The target was a glyoxalase superfamily protein from Bacillales: MAQFEIAGTTPILRMYDEEATKQFYTEFLEFRMDWEHRYEPDLPLYMQVSSGGCILHLSGHFGDGTPGTAVRIGVRNTEAFHDMLAAKRYKHARPGYNREERSVTLHDPSGNLLRFYEEIES

The starting binder was a 120-residue nanobody: QVQLQESGGGLVQPGGSLRLSCAASGSSAFIPYAGWYRQTPGNQRELVATISYNGYTNYADSLKGRFTISRENAENTVYLQMNSLKPEDTAIYYCKYDALLRRGIFAPYWGQGTQVTVSS

Residues are numbered sequentially along each chain, not by an antibody scheme. All structures and binding outcomes described here came from computation, and none was measured.

The site combined target strands, bearing Arg32 to His37, Tyr46 and His57, with loops bearing Tyr39, Glu40, His61 and Asp64. The binder's CDR1 lay against target Trp35, its CDR2 ran beside Arg32 to Asp34, and its CDR3 reached from Trp35 to the loops. Each mutant was built from and compared with the best design so far, called the reference.

## Mutant 1: position 103

Given p.Arg103His in CDR3, the binder was predicted to bind the target better. The arginine had lain against target Tyr39, Tyr46, His61 and Asp64, hydrogen-bonding to Tyr39 and His61 and forming a salt bridge with Asp64. The shorter histidine kept only a hydrogen bond to Asp64. Binder Gly104 also lost its backbone bond to target Tyr46, and binder Phe106 left target His57. These losses did not explain the gain, although burying a long, charged side chain can be costly. The mutant became the reference.

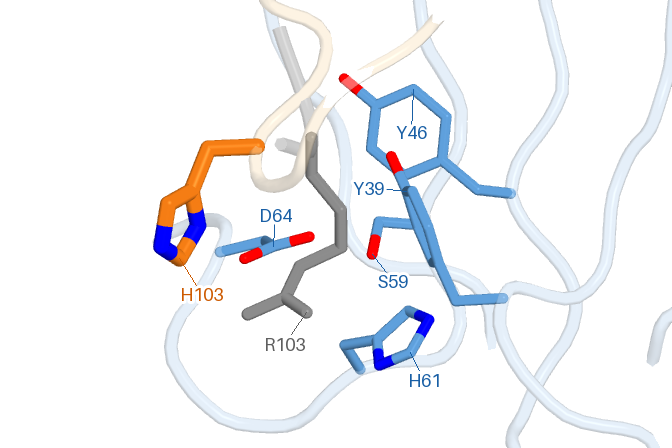
The p.Arg103His edit beside target Tyr39, Tyr46, His61 and Asp64, with the old side chain gray, the new one orange and target residues blue. Each close-up shows one of several predicted models, with close polar atoms joined by dashes; the text counts only contacts that most of the models share.

## Mutant 2: positions 32 and 54

The p.Pro32Gly + p.Asn54Gly mutant's predicted engagement with the target faded sharply. In CDR1, Pro32 had rested on target Trp35, while in CDR2, Asn54 had hydrogen-bonded to the backbone of target Met33 and Asp34. The mutant could not be placed reliably on the target. Glycine removes a side chain and loosens the backbone, so either edit could have been responsible. Both were discarded.

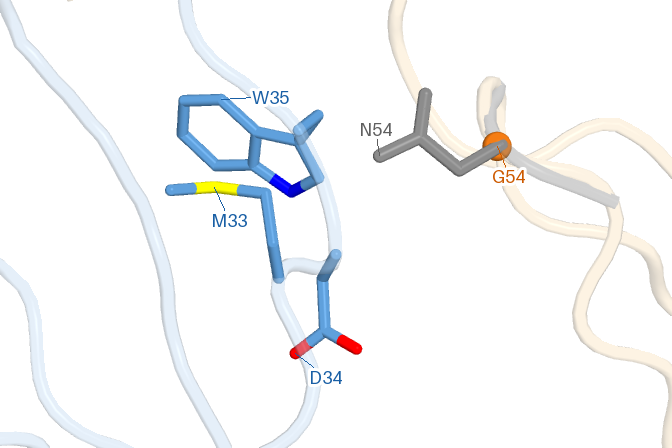
The p.Asn54Gly edit near target Met33, Asp34 and Trp35, with the mutant laid onto the earlier design's pose.

## Mutant 3: position 29

The p.Ala29Leu edit left the modelled complex about as stable as before. Neither side chain at this CDR1 position made lasting contact with the target, so the added hydrophobic bulk apparently had nothing to cover. Alanine stayed.

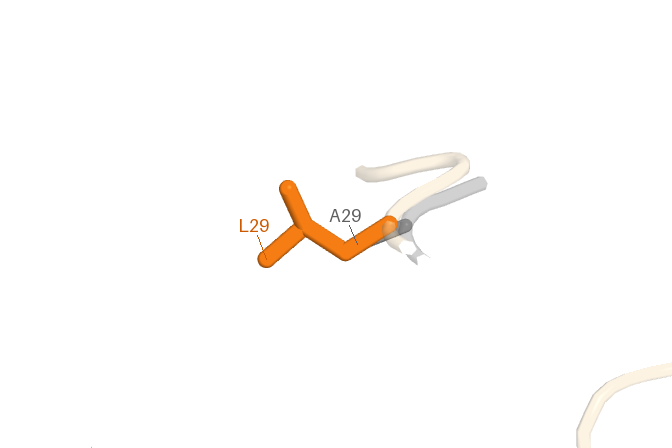
The p.Ala29Leu edit, with no target residue close enough to be drawn.

## Mutant 4: position 104

In predicted binding, p.Gly104Gln made the binder superior to the reference. Glycine had only grazed the target from this CDR3 position. Glutamine lay against target Tyr46, bonded to Tyr39 through both backbone and side chain, and took over the hydrogen bond to Asp64 from binder His103. Its neutral amide, which can donate and accept hydrogen bonds, probably suited this mixture of rings and polar groups. Binder Arg102 also gained a salt bridge with target Glu40, and binder Phe106 returned to target His57. The edit was carried forward.

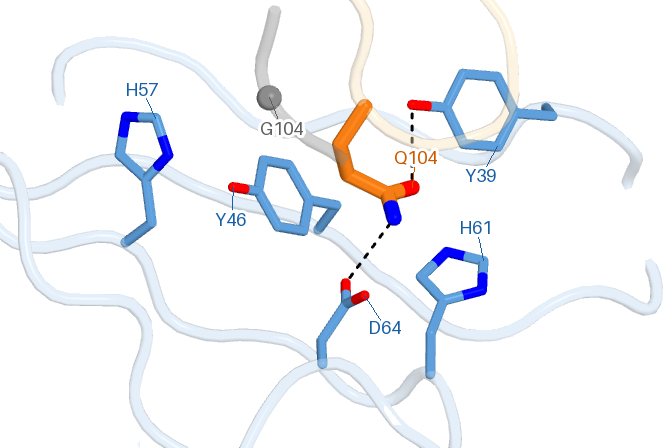
The p.Gly104Gln edit among target Tyr39, Tyr46, His57, His61 and Asp64.

## Mutant 5: position 102

Against the target, the p.Arg102Asn form was predicted to perform far worse than the reference. This CDR3 arginine had leaned on target Tyr39 while pairing with Glu40. With asparagine, no dependable binding arrangement emerged, plausibly because a short, neutral side chain offered neither the reach nor the charge for that pairing. Arginine was retained.

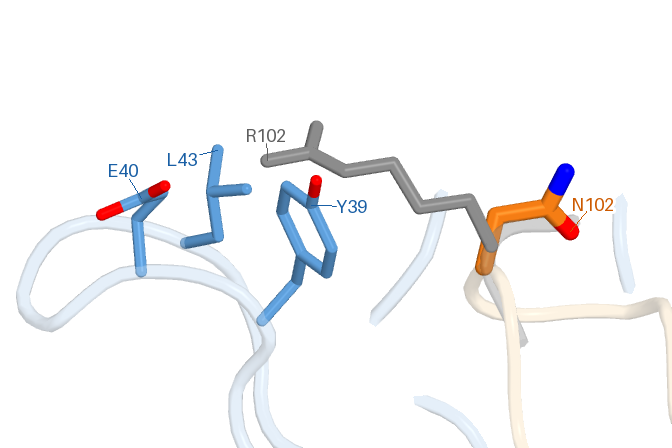
The p.Arg102Asn edit near target Tyr39, Glu40 and Leu43.

## Mutant 6: position 32

Modelled binding of the p.Pro32Phe mutant was severely impaired. An aromatic ring might have seemed a natural partner for target Trp35, but the mutant's position on the target became uncertain. Proline's compact ring, which also restrains the backbone, may have supplied a fit that phenylalanine could not. The edit was rejected.

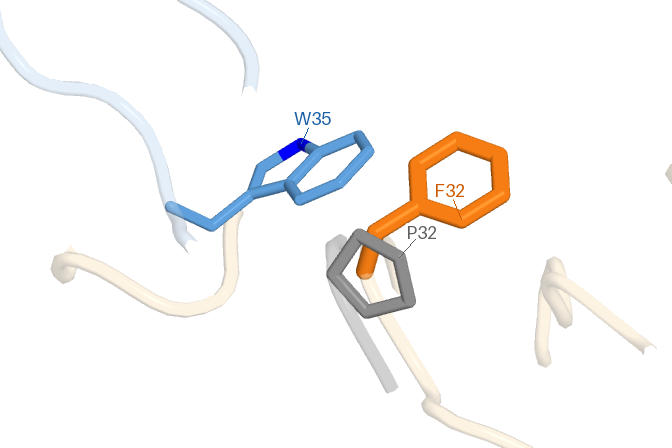
The p.Pro32Phe edit beside target Trp35.

## Mutant 7: positions 56 and 102

With p.Tyr56Asn + p.Arg102Lys, the binder was expected to bind much more weakly. In CDR2, Tyr56 had covered target Arg32 and Asp34, whereas asparagine offered just a hydrogen bond to Asp34. In CDR3, lysine still touched target Tyr39 but lost the salt bridge with Glu40, despite keeping the positive charge. Either loss could have mattered, and neither edit was kept.

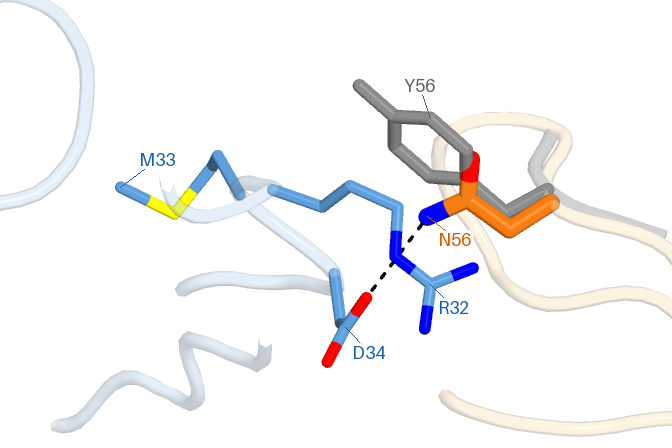
The p.Tyr56Asn edit near target Arg32, Met33 and Asp34.

## Mutant 8: positions 52 and 108

The p.Ser52Thr + p.Pro108Tyr mutant's computed engagement with the target intensified. In CDR2, threonine preserved serine's hydrogen bond to the backbone of target Asp34 and, with its extra methyl group, also fitted against that residue. Position 108 in CDR3 had no persistent target contact before or after, and binder Tyr33 slipped off target Trp35. The threonine offered the visible explanation, but an indirect effect of Tyr108 on loop shape could not be excluded. Both edits entered the reference.

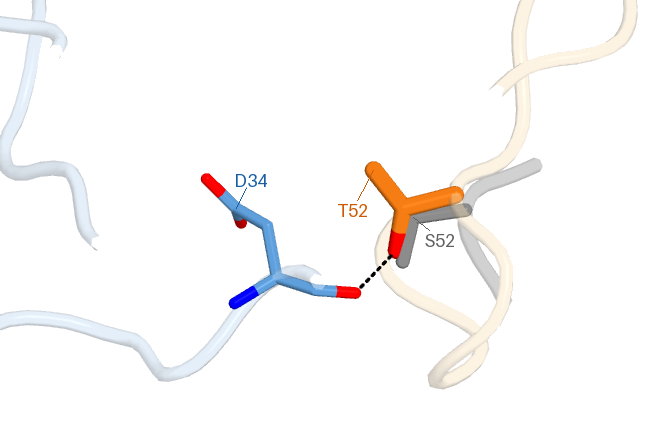
The p.Ser52Thr edit beside target Asp34.

## Mutant 9: position 33

The p.Tyr33Thr edit stabilized the predicted complex. This CDR1 tyrosine had touched and hydrogen-bonded to target Gln48, while threonine merely brushed Trp35. Across the interface, binder Gln104 gained contact with target His61. Removing the bulky ring may have let the binder settle more closely, although the contacts did not establish this. Threonine was carried forward.

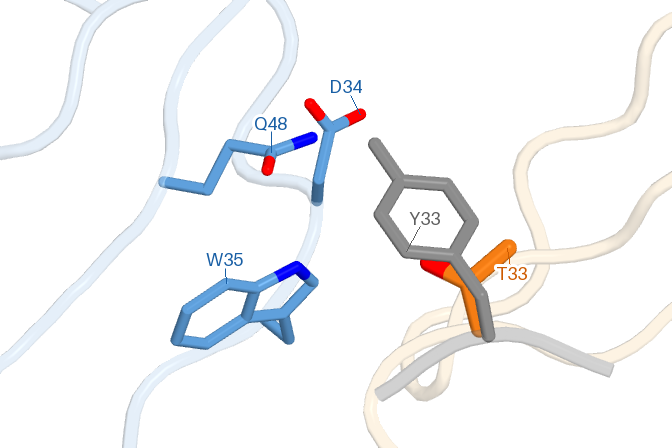
The p.Tyr33Thr edit near target Asp34, Trp35 and Gln48.

## Mutant 10: position 103

In expected binding, p.His103Gly left the binder roughly on par with the reference. By this stage the histidine only skimmed target Tyr39, and glycine did the same. With binder Gln104 engaging target Asp64, the side chain at 103 appeared dispensable. The reference kept histidine.

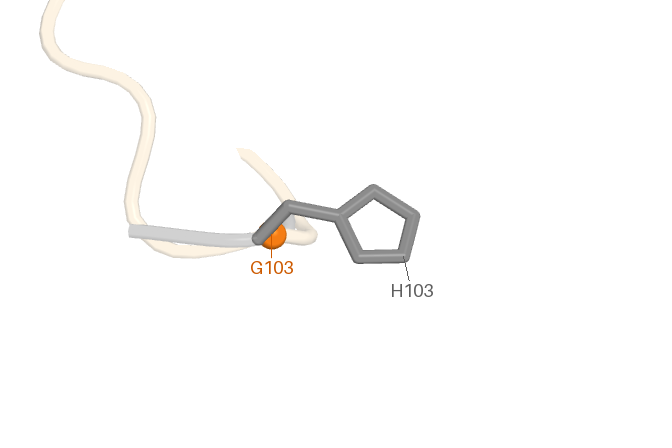
The p.His103Gly edit, with no target residue near enough to be drawn.

## Mutant 11: position 54

The p.Asn54Thr form performed worse than the reference in the predictions. Threonine preserved asparagine's hydrogen bond to the backbone of target Met33, along with the main-chain pairing and close contact with Asp34, and it added a bond to the Asp34 backbone. The contacts therefore did not account for the decline. Asparagine tolerates turn conformations that β-branched residues resist, which may have mattered in CDR2. It was retained.

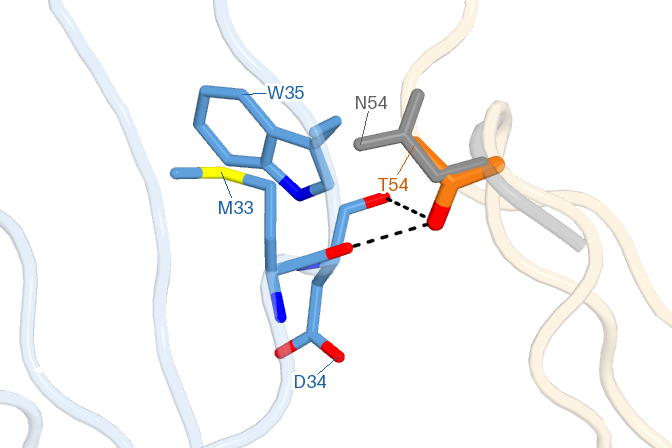
The p.Asn54Thr edit alongside target Met33, Asp34 and Trp35.

## Mutant 12: position 32

Predicted binding of the p.Pro32Ile mutant was greatly impaired. Isoleucine still met target Trp35, but the neighbouring CDR2 contacts changed. Binder Thr52 lost its hold on target Asp34, and binder Asn54 traded its main-chain pairing with that residue for a side-chain bond to its backbone. Proline thus seemed to help align CDR2 with the target strand, a role that hydrophobicity alone did not fill. The edit was dropped.

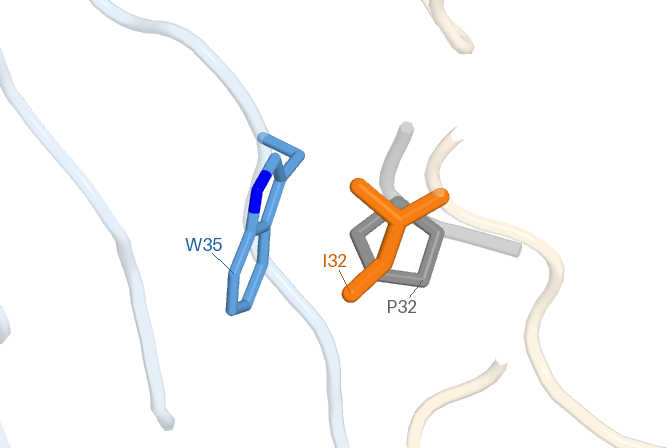
The p.Pro32Ile edit beside target Trp35.

## Mutant 13: positions 30 and 32

Given p.Phe30Leu + p.Pro32Leu, the binder was predicted to bind far worse. In CDR1, Phe30 had spanned target Trp35 and His37, with Pro32 also on Trp35. The double leucine mutant found no well-defined placement. Since the other proline replacements had also fared badly, the result said little about Phe30 itself. Neither edit was kept.

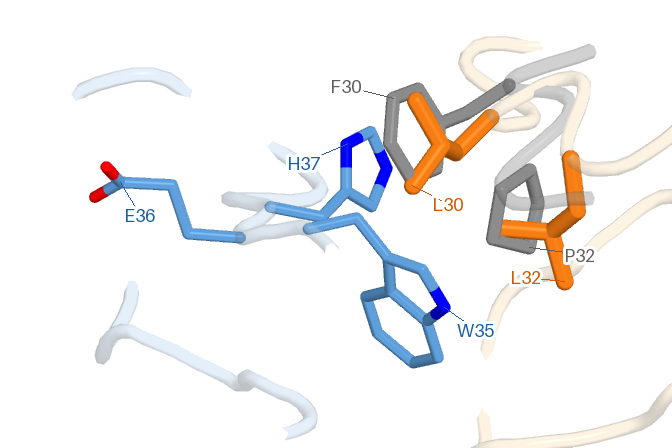
The p.Phe30Leu + p.Pro32Leu edits near target Trp35, Glu36 and His37.

## Mutant 14: position 104

The p.Gln104Val mutant's modelled engagement with the target faded. Valine still touched target Tyr46 but lost glutamine's hydrogen bonds to Tyr39 and Asp64 and its contact with His61. Binder His103 took up contacts with target Tyr39, while binder Leu101 and Arg102 lost theirs, and binder Leu100 left target Trp35. Like glycine, valine lacked the reach and polar tip that this position seemed to need. Glutamine stayed.

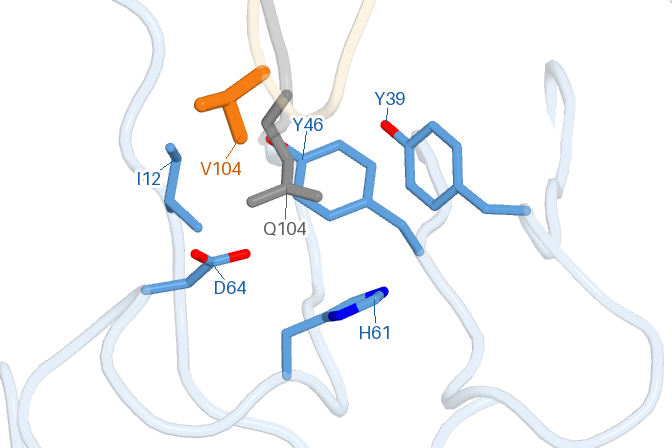
The p.Gln104Val edit among target Ile12, Tyr39, Tyr46, His61 and Asp64.

## Mutant 15: position 103

The p.His103Thr edit strongly destabilized the computed complex. Where histidine had hardly met the target, threonine sat against Tyr39, Tyr46, His61 and Asp64, hydrogen-bonding to Tyr39 and Asp64. Binder Arg102 gained a backbone bond to target Tyr39 but lost its salt bridge with Glu40. Binder Leu101 and Gln104 lost their backbone bonds to Tyr39, and Gln104 now touched target Ile12. Threonine occupied much the same spot as the original arginine, suggesting that filling it from position 103 displaced a better CDR3 arrangement. The edit was rejected.

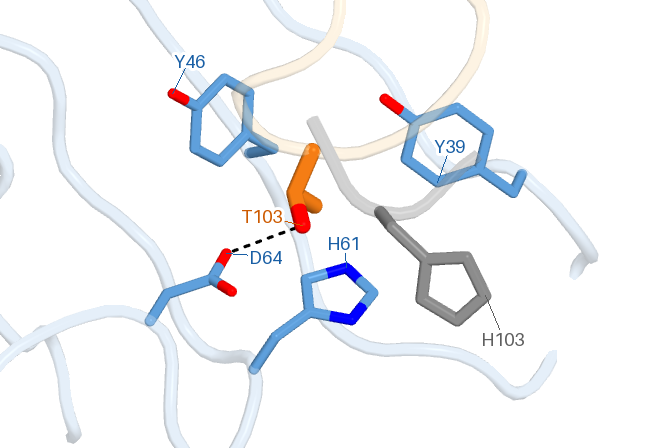
The p.His103Thr edit among target Tyr39, Tyr46, His61 and Asp64.

## The resulting design

The best design overall carried p.Tyr33Thr + p.Ser52Thr + p.Arg103His + p.Gly104Gln + p.Pro108Tyr. It was predicted to bind far better than the starting nanobody, and its interface was modelled with confidence.

Its sequence was: QVQLQESGGGLVQPGGSLRLSCAASGSSAFIPTAGWYRQTPGNQRELVATITYNGYTNYADSLKGRFTISRENAENTVYLQMNSLKPEDTAIYYCKYDALLRHQIFAYYWGQGTQVTVSS

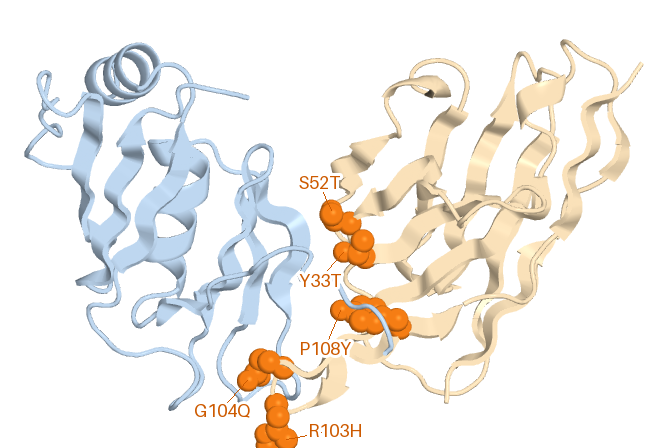
The whole final complex, with the target pale blue, the binder pale orange and side chains that differ from the start as orange spheres.

## What the target wanted

The predictions favored a hydrophobic cover over target Trp35, supplied by binder Phe30, Pro32, Leu100 and Phe106. Of these, only Pro32 was edited alone, and every replacement fared far worse. Along the target's Arg32 to Asp34 strand, the favored design used small polar side chains, Thr52 and Asn54, to bond to the backbone, with aromatic Tyr56 lying over Arg32 and Met33. At the target loops, the predictions favored arginine at binder position 102 to reach Glu40, and glutamine at 104 to link Tyr39 and Asp64 while resting on Tyr46 and His61.

They also favored threonine over bulky tyrosine at binder position 33, and a residue at 103 that stayed largely clear of the target, as histidine and glycine did. The changes to avoid were replacing Pro32, shortening Arg102, putting β-branched residues at 54, 103 or 104, and adding contacts at one position at the expense of its neighbours.